User: The target is the methyl-accepting chemotaxis protein from Peribacillus psychrosaccharolyticus.

Target sequence: MDLQQGMNQQLQDIAGHIGHLSAEGGLISNSMIELKQKHQYNDGNITEIATAIEQVSATFQEISAHVEHVSQKSEHLYALQNK

Starting minibinder: LKEELELIAKTIKLAEDNAKLITEIIALLEDLAARVSKEPNSDKKVASIKSTIAIQKENRARYIRMAELLKKVYKDFEKIYIAELHN

A model of the two together, with the target as the first chain:
Amino acid sequence: MDLQQGMNQQLQDIAGHIGHLSAEGGLISNSMIELKQKHQYNDGNITEIATAIEQVSATFQEISAHVEHVSQKSEHLYALQNK
Amino acid sequence: LKEELELIAKTIKLAEDNAKLITEIIALLEDLAARVSKEPNSDKKVASIKSTIAIQKENRARYIRMAELLKKVYKDFEKIYIAELHN
Repeated sequence: MDLQQGMNQQLQDIAGHIGHLSAEGGLISNSMIELKQKHQYNDGNITEIATAIEQVSATFQEISAHVEHVSQKSEHLYALQNK
Repeated sequence: LKEELELIAKTIKLAEDNAKLITEIIALLEDLAARVSKEPNSDKKVASIKSTIAIQKENRARYIRMAELLKKVYKDFEKIYIAELHN
């Protein structure tokens, strides 16, 4: 009970962070597109930043999938404990 | 459960790696803001870059917090795994 309750809260907190990170990812990309296109600032920094943002996004998708798997396992373990 | 422990450990590293990469992004954005600030009529551009820096600092903090929370989840799964081995 206490172990499962703590794990569920921690996983819910993680899901909250995932939601915020997902929402903010689009805002960051739009800001970089605006700087590049509208202001014609084509510095190597902008290209490097865009590449890094794409890598953060790809890794974020892995994290999200892993957290979903762990959460499903946690729910399964909780169900077995309560039978 | 050993599979889940390995997945959690990998995910902790991925979150920490993202925090490190965001630190590099912030440094590049700060350099960009400094360079853009030397241009005439740059106030809106600089404000946009500073807003992006603020968002990235918040994102970095979230990855660090996720890594901390995942370490706690790892210990909880580890306790369950050890209990199963003794049955």

All structures and changes in binding here come from prediction, not measurement. What happens with L21R and L28S, both in the binder's first helix?

Advisor: Predicted binding is improved, and this variant becomes the parent. Binder L21 lies against target A52, Q55 and V56; arginine keeps only V56 of these but hydrogen-bonds to target T59. The smaller S28 stays on target I49 and leaves E48. The new hydrogen bond may contribute, though the pair's effects cannot be separated.

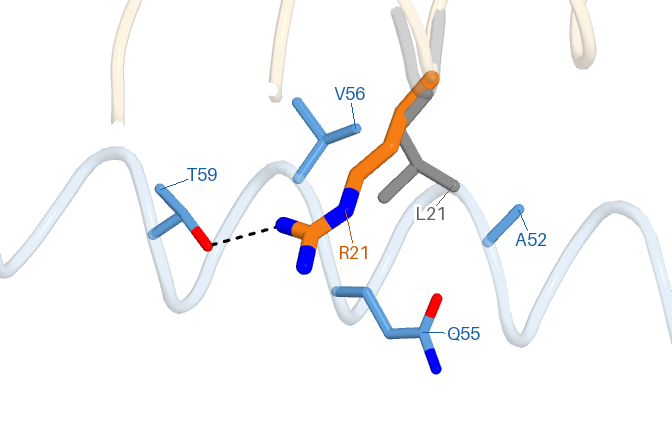
Binder mutation L21R beside target A52, Q55, V56 and T59, with the old side chain gray, the new one orange and target residues blue. Each close-up shows one of several predicted models, with close polar atoms joined by dashes; the text counts only contacts that most of the models share.

User: What about E4Y with I22K, in the same helix?

Advisor: Together they are expected to hurt, so the parent stays. Tyrosine adds contact with target V70 but gives up the glutamate's hydrogen bond to target H69. Binder K22 still meets target V56, now bringing a charge near a hydrophobic side chain. Either change could be responsible.

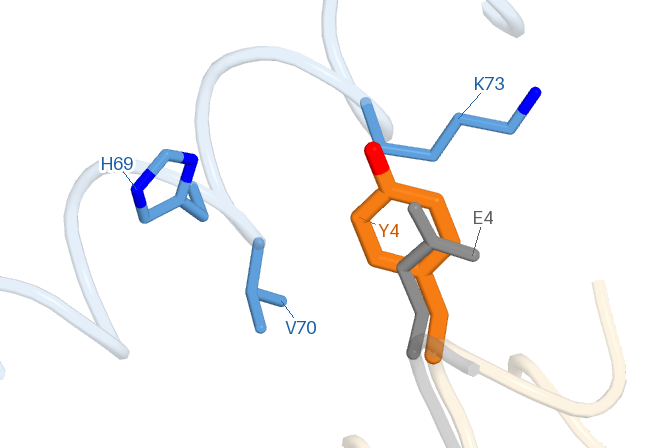
Binder mutation E4Y with target H69, V70 and K73.

User: How does Y63F, in the second helix, fare?

Advisor: It gives a large predicted loss and is dropped. Binder Y63 sits among target L21, V56, F60 and I63. Phenylalanine lacks only the hydroxyl, yet the variant cannot be placed reliably on the target, so contacts offer no explanation.

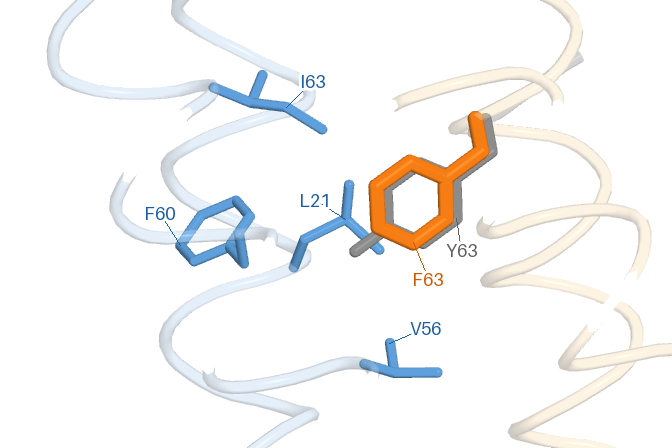
Binder mutation Y63F with target L21, V56, F60 and I63.

User: And N18A, in the first helix?

Advisor: Predicted binding is sharply reduced, and the asparagine stays. Binder N18 rests against target V56 and T59 and hydrogen-bonds to the V56 backbone. The variant has no dependable modelled position, but alanine's methyl group cannot form that bond, which may help align the helices.

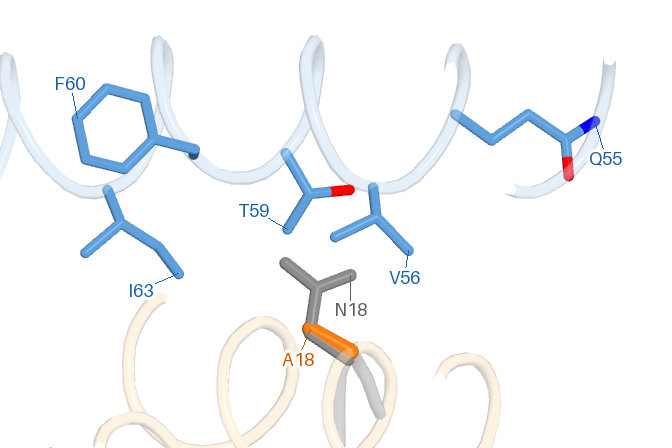
Binder mutation N18A with target Q55, V56, T59, F60 and I63.

User: What do L29I, I49V and I55T do, spread over both helices?

Advisor: They are predicted to be strongly deleterious, and none is kept. In the parent, binder L29 touches target I49, binder I49 touches target L35, and binder I55 meets target E24 and I28. The new arrangement is uncertain; reshaping or shrinking these hydrophobic side chains plausibly loosens the fit.

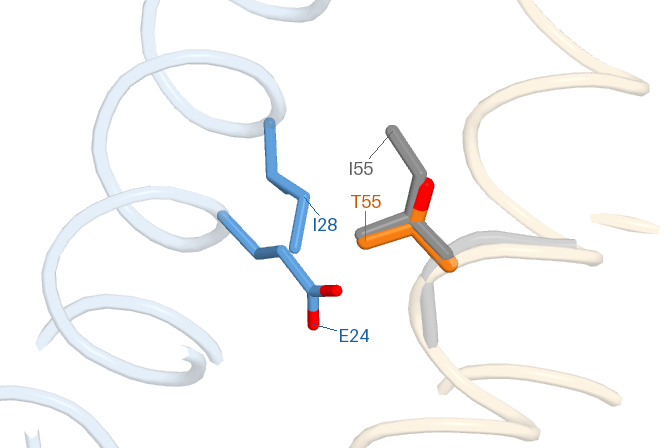
Binder mutation I55T with target E24 and I28.

User: What about S28Y, back in the first helix?

Advisor: It is predicted to diminish binding, so serine remains. Both side chains touch target I49, but with tyrosine present, binder L32 loses contact with target I46 and I49. The bulky ring may disturb packing one helical turn away.

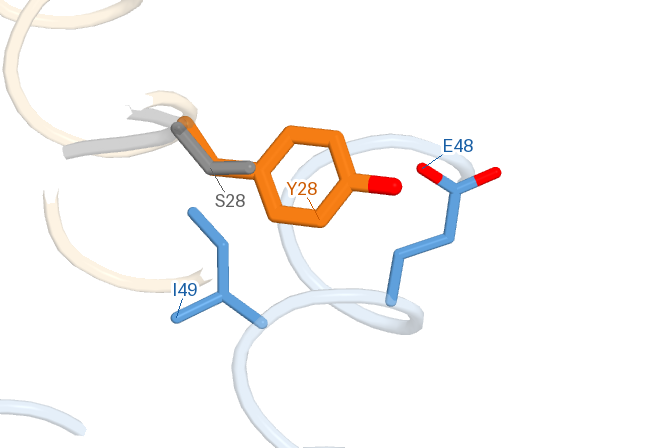
Binder mutation S28Y with target E48 and I49.

User: Suppose the second helix takes R62S, M66F and V73D?

Advisor: The predicted loss is large, and the parent stands. Binder R62 hydrogen-bonds to target H17, binder M66 lies across target I14, H17 and L21, and binder V73 meets target Q10 and L11. No trustworthy complex emerges for the variant. Serine's short reach, phenylalanine's rigidity or aspartate's charge beside a leucine could each be costly.

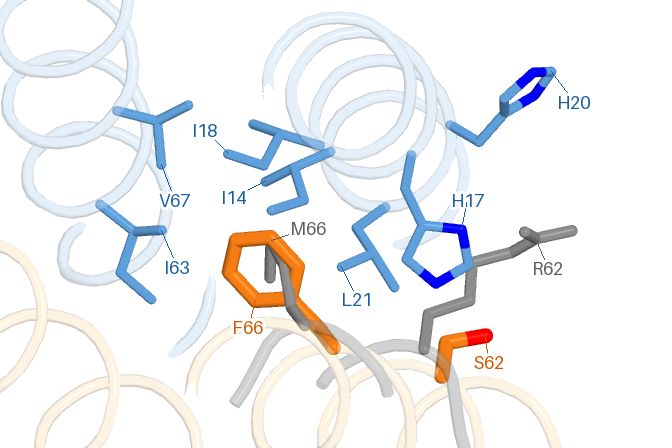
Binder mutations M66F and R62S with target residues including I14, H17, H20 and L21.

User: And N59Q alone, in that helix?

Advisor: This is predicted to boost binding and gives the new parent. Binder N59 touches only target L21. Glutamine, one methylene longer, hydrogen-bonds to that residue's backbone and also reaches target E24 and I28. Nearby, binder R62 gains a salt bridge with target E24, and binder I55 picks up target L27. The extra reach seems to knit this region together.

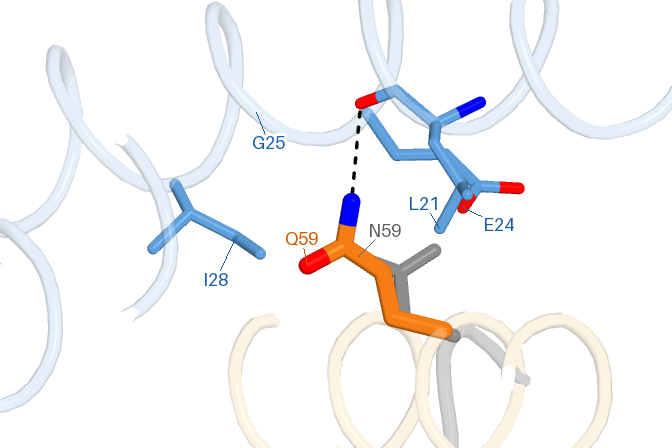
Binder mutation N59Q with target L21, E24, G25 and I28.

User: What does D76L do, late in the second helix?

Advisor: It is expected to hurt badly and is discarded. Aspartate lies by target L3 and M7, whereas leucine meets target Q10, D13 and I14. Binder Q59 also loses its bond to the target backbone. Leucine may favor a different alignment at the expense of contacts elsewhere.

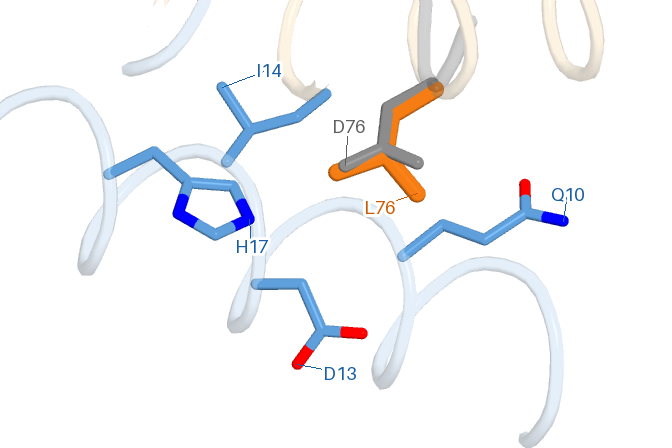
Binder mutation D76L with target Q10, D13, I14 and H17, the old binder overlaid on the new pose.

User: How about Y63V?

Advisor: Predicted binding is greatly reduced, so tyrosine stays. In this parent, binder Y63 touches target L21, V56 and I63; valine touches target L21 and F60. Binder N18 also loses its bond to the target V56 backbone. Valine is probably too small to fill this hydrophobic site.

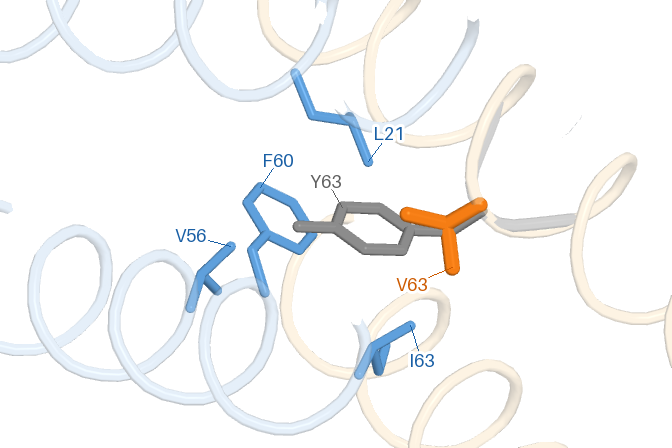
Binder mutation Y63V with target L21, V56, F60 and I63.

User: And R62Y, next door?

Advisor: It is predicted to be neutral and is not adopted. Tyrosine covers target H17, H20, L21 and E24 as arginine does, but without the H17 hydrogen bond or E24 salt bridge. Covering that surface may matter more than those polar bonds.

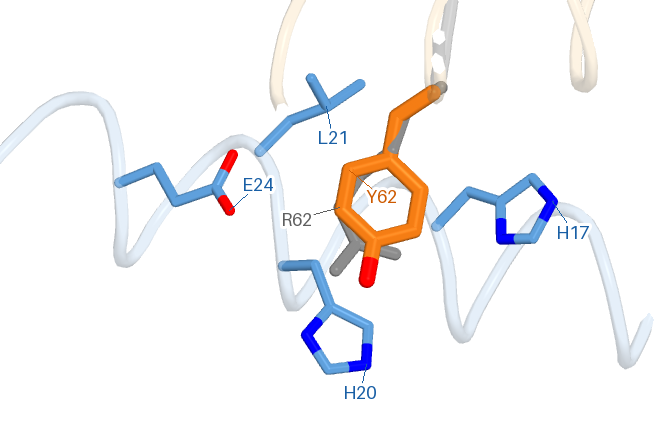
Binder mutation R62Y with target H17, H20, L21 and E24.

User: What comes of combining L29M, E58K and Y63F?

Advisor: The result is a predicted gain, and all three enter the parent. Binder M29 keeps target I49 and extends to target M32. Binder position 58 only grazes target E24 either way, though lysine offers a complementary charge. Binder F63 keeps target L21 and I63 while trading V56 for F60. Since Y63F alone is a large predicted loss in an earlier parent, its effect may depend on binder Q59 or the accompanying mutations; no single change can take the credit.

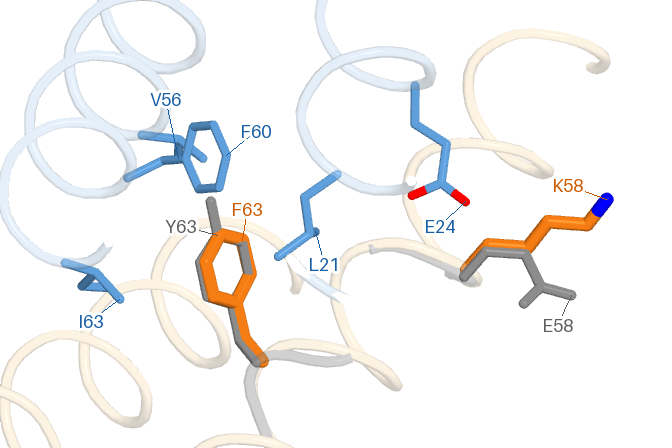
Binder mutations Y63F and E58K with target L21, E24, V56, F60 and I63.

User: What about L14M and R21K in the first helix, plus Q59A?

Advisor: Predicted binding is essentially unchanged, and the parent is retained. Binder M14 adds target H66 to the leucine's contacts with T59, E62 and I63. Binder K21 loses the hydrogen bond to target T59, and binder A59 gives up the target L21 backbone bond and most of its packing. Gains may offset losses, but neither bond appears indispensable.

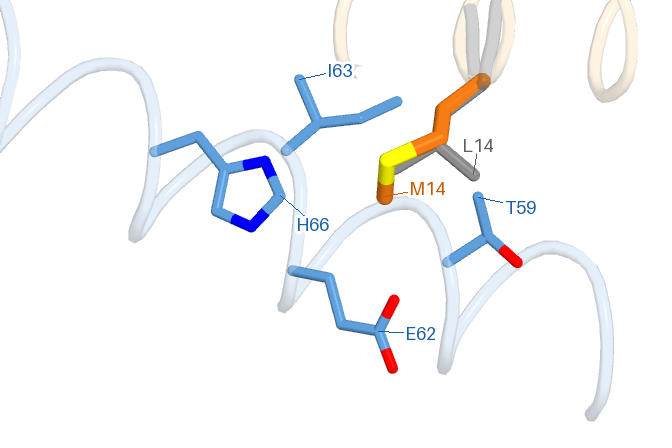
Binder mutation L14M with target T59, E62, I63 and H66.

User: How do N18H and F63H fare together?

Advisor: They are predicted to diminish binding severely and are left out. Binder H18 reaches target F60 and I63 and hydrogen-bonds to T59, but loses the bond to the target V56 backbone. Binder H63 keeps target L21 while letting go of F60 and I63. Polar rings may suit this hydrophobic patch poorly.

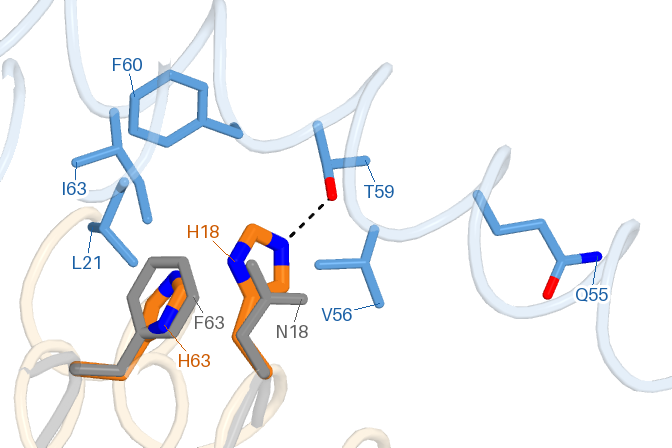
Binder mutations N18H and F63H with target L21, Q55, V56, T59, F60 and I63.

User: And E39Y in the connecting loop, with K79R in the second helix?

Advisor: That pair is expected to hurt considerably, so neither carries forward. Binder E39 merely brushes target H39, and binder K79 rests on target L3. The variant's placement is unreliable, and these modest contacts do not explain so large an effect.

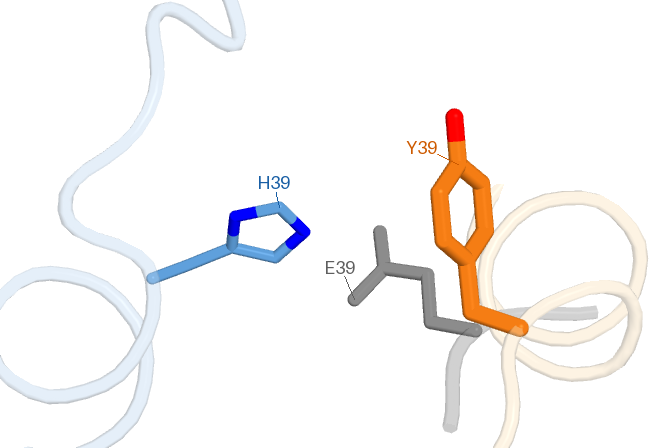
Binder mutation E39Y near target H39, the variant overlaid on the parent's pose.

User: What happens with A15D and R35Q, in the first helix?

Advisor: They are predicted to be neutral, leaving the parent in place. Binder D15 meets target I63, which alanine hardly reaches, while binder Q35 largely withdraws from arginine's contact with target N45. Both positions may be tolerant, or their effects may cancel.

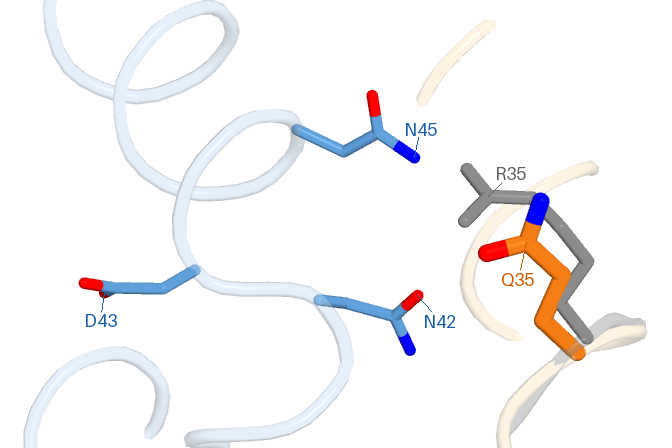
Binder mutation R35Q with target N42, D43 and N45.

User: What about R35T with L69K and K72R in the second helix?

Advisor: A large predicted loss rules these out. Binder T35 leaves target N45, and binder R72 scarcely holds lysine's contact with target Q10. Binder K69 stays on target D13 and I14 and forms a salt bridge with D13, but binder V73 loses its backbone hydrogen bond to target Q10. The salt bridge apparently cannot make up for the rest.

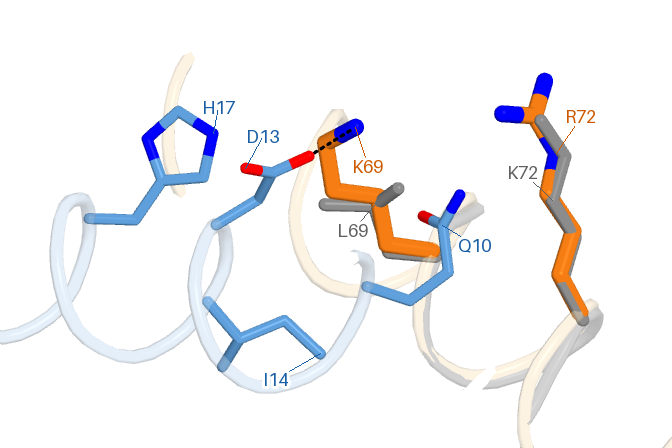
Binder mutations L69K and K72R with target Q10, D13, I14 and H17.

User: How does D76E fare?

Advisor: Predicted binding is reduced, and aspartate stays. Glutamate meets target I14 instead of L3 and M7, and binder I80 comes away from target L3 and L77. The charge is the same, so side-chain length seems to matter here.

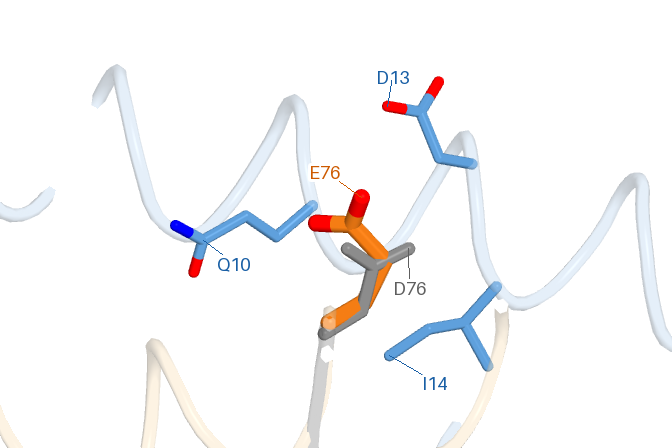
Binder mutation D76E with target Q10, D13 and I14, the old binder overlaid on the new pose.

User: And D76L on the current parent?

Advisor: It is again predicted to be strongly deleterious and is not kept. Leucine exchanges target L3 and M7 for Q10, D13 and I14, and the binder shifts. Binder I55 leaves target E24 for E34, L35 and K38, while binder I49 loses target L35. This suggests that aspartate helps set the alignment along the target.

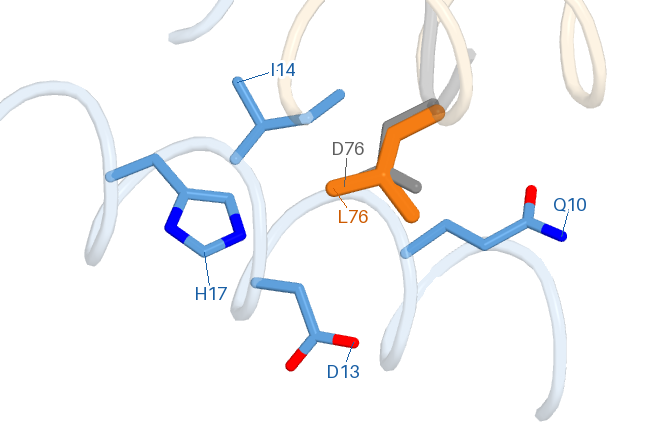
Binder mutation D76L with target Q10, D13, I14 and H17, the old binder overlaid on the new pose.

User: Which design is best overall?

Advisor: The one carrying L21R, L28S, L29M, E58K, N59Q and Y63F. Its predicted binding is greatly improved over the start, and its interface is modelled with confidence.

Final sequence: LKEELELIAKTIKLAEDNAKRITEIIASMEDLAARVSKEPNSDKKVASIKSTIAIQKKQRARFIRMAELLKKVYKDFEKIYIAELHN

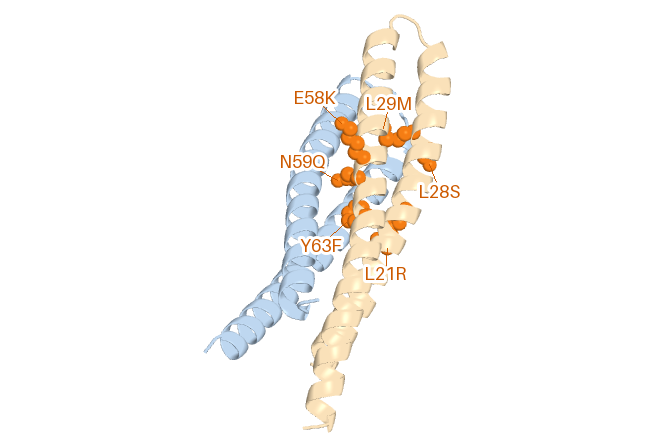
The whole final complex, with the target pale blue, the binder pale orange and side chains that differ from the start as orange spheres.

User: What does this target want from a binder?

Advisor: The predictions favor two helices that combine hydrophobic packing with well-placed polar groups. At the center, they favor binder N18 bonding to the target V56 backbone, and a large aromatic at binder position 63 against target L21 and I63, tyrosine or phenylalanine depending on context. Glutamine is preferred to asparagine at binder position 59, and either arginine or tyrosine at 62 can cover target H17 through E24.

Binder R21 with S28, and M29 with K58 and F63, are favored as groups. Hydrophobic binder I49, I55, M66, L69 and V73 line the interface and look worth keeping, though that evidence comes only from combined mutations. At binder position 76, aspartate is preferred over glutamate and especially leucine.

The predictions argue against alanine at binder position 18, valine at 63, histidines at both, and tyrosine at 28. They also discourage gaining a local contact at the cost of the packing and alignment along the rest of the helices.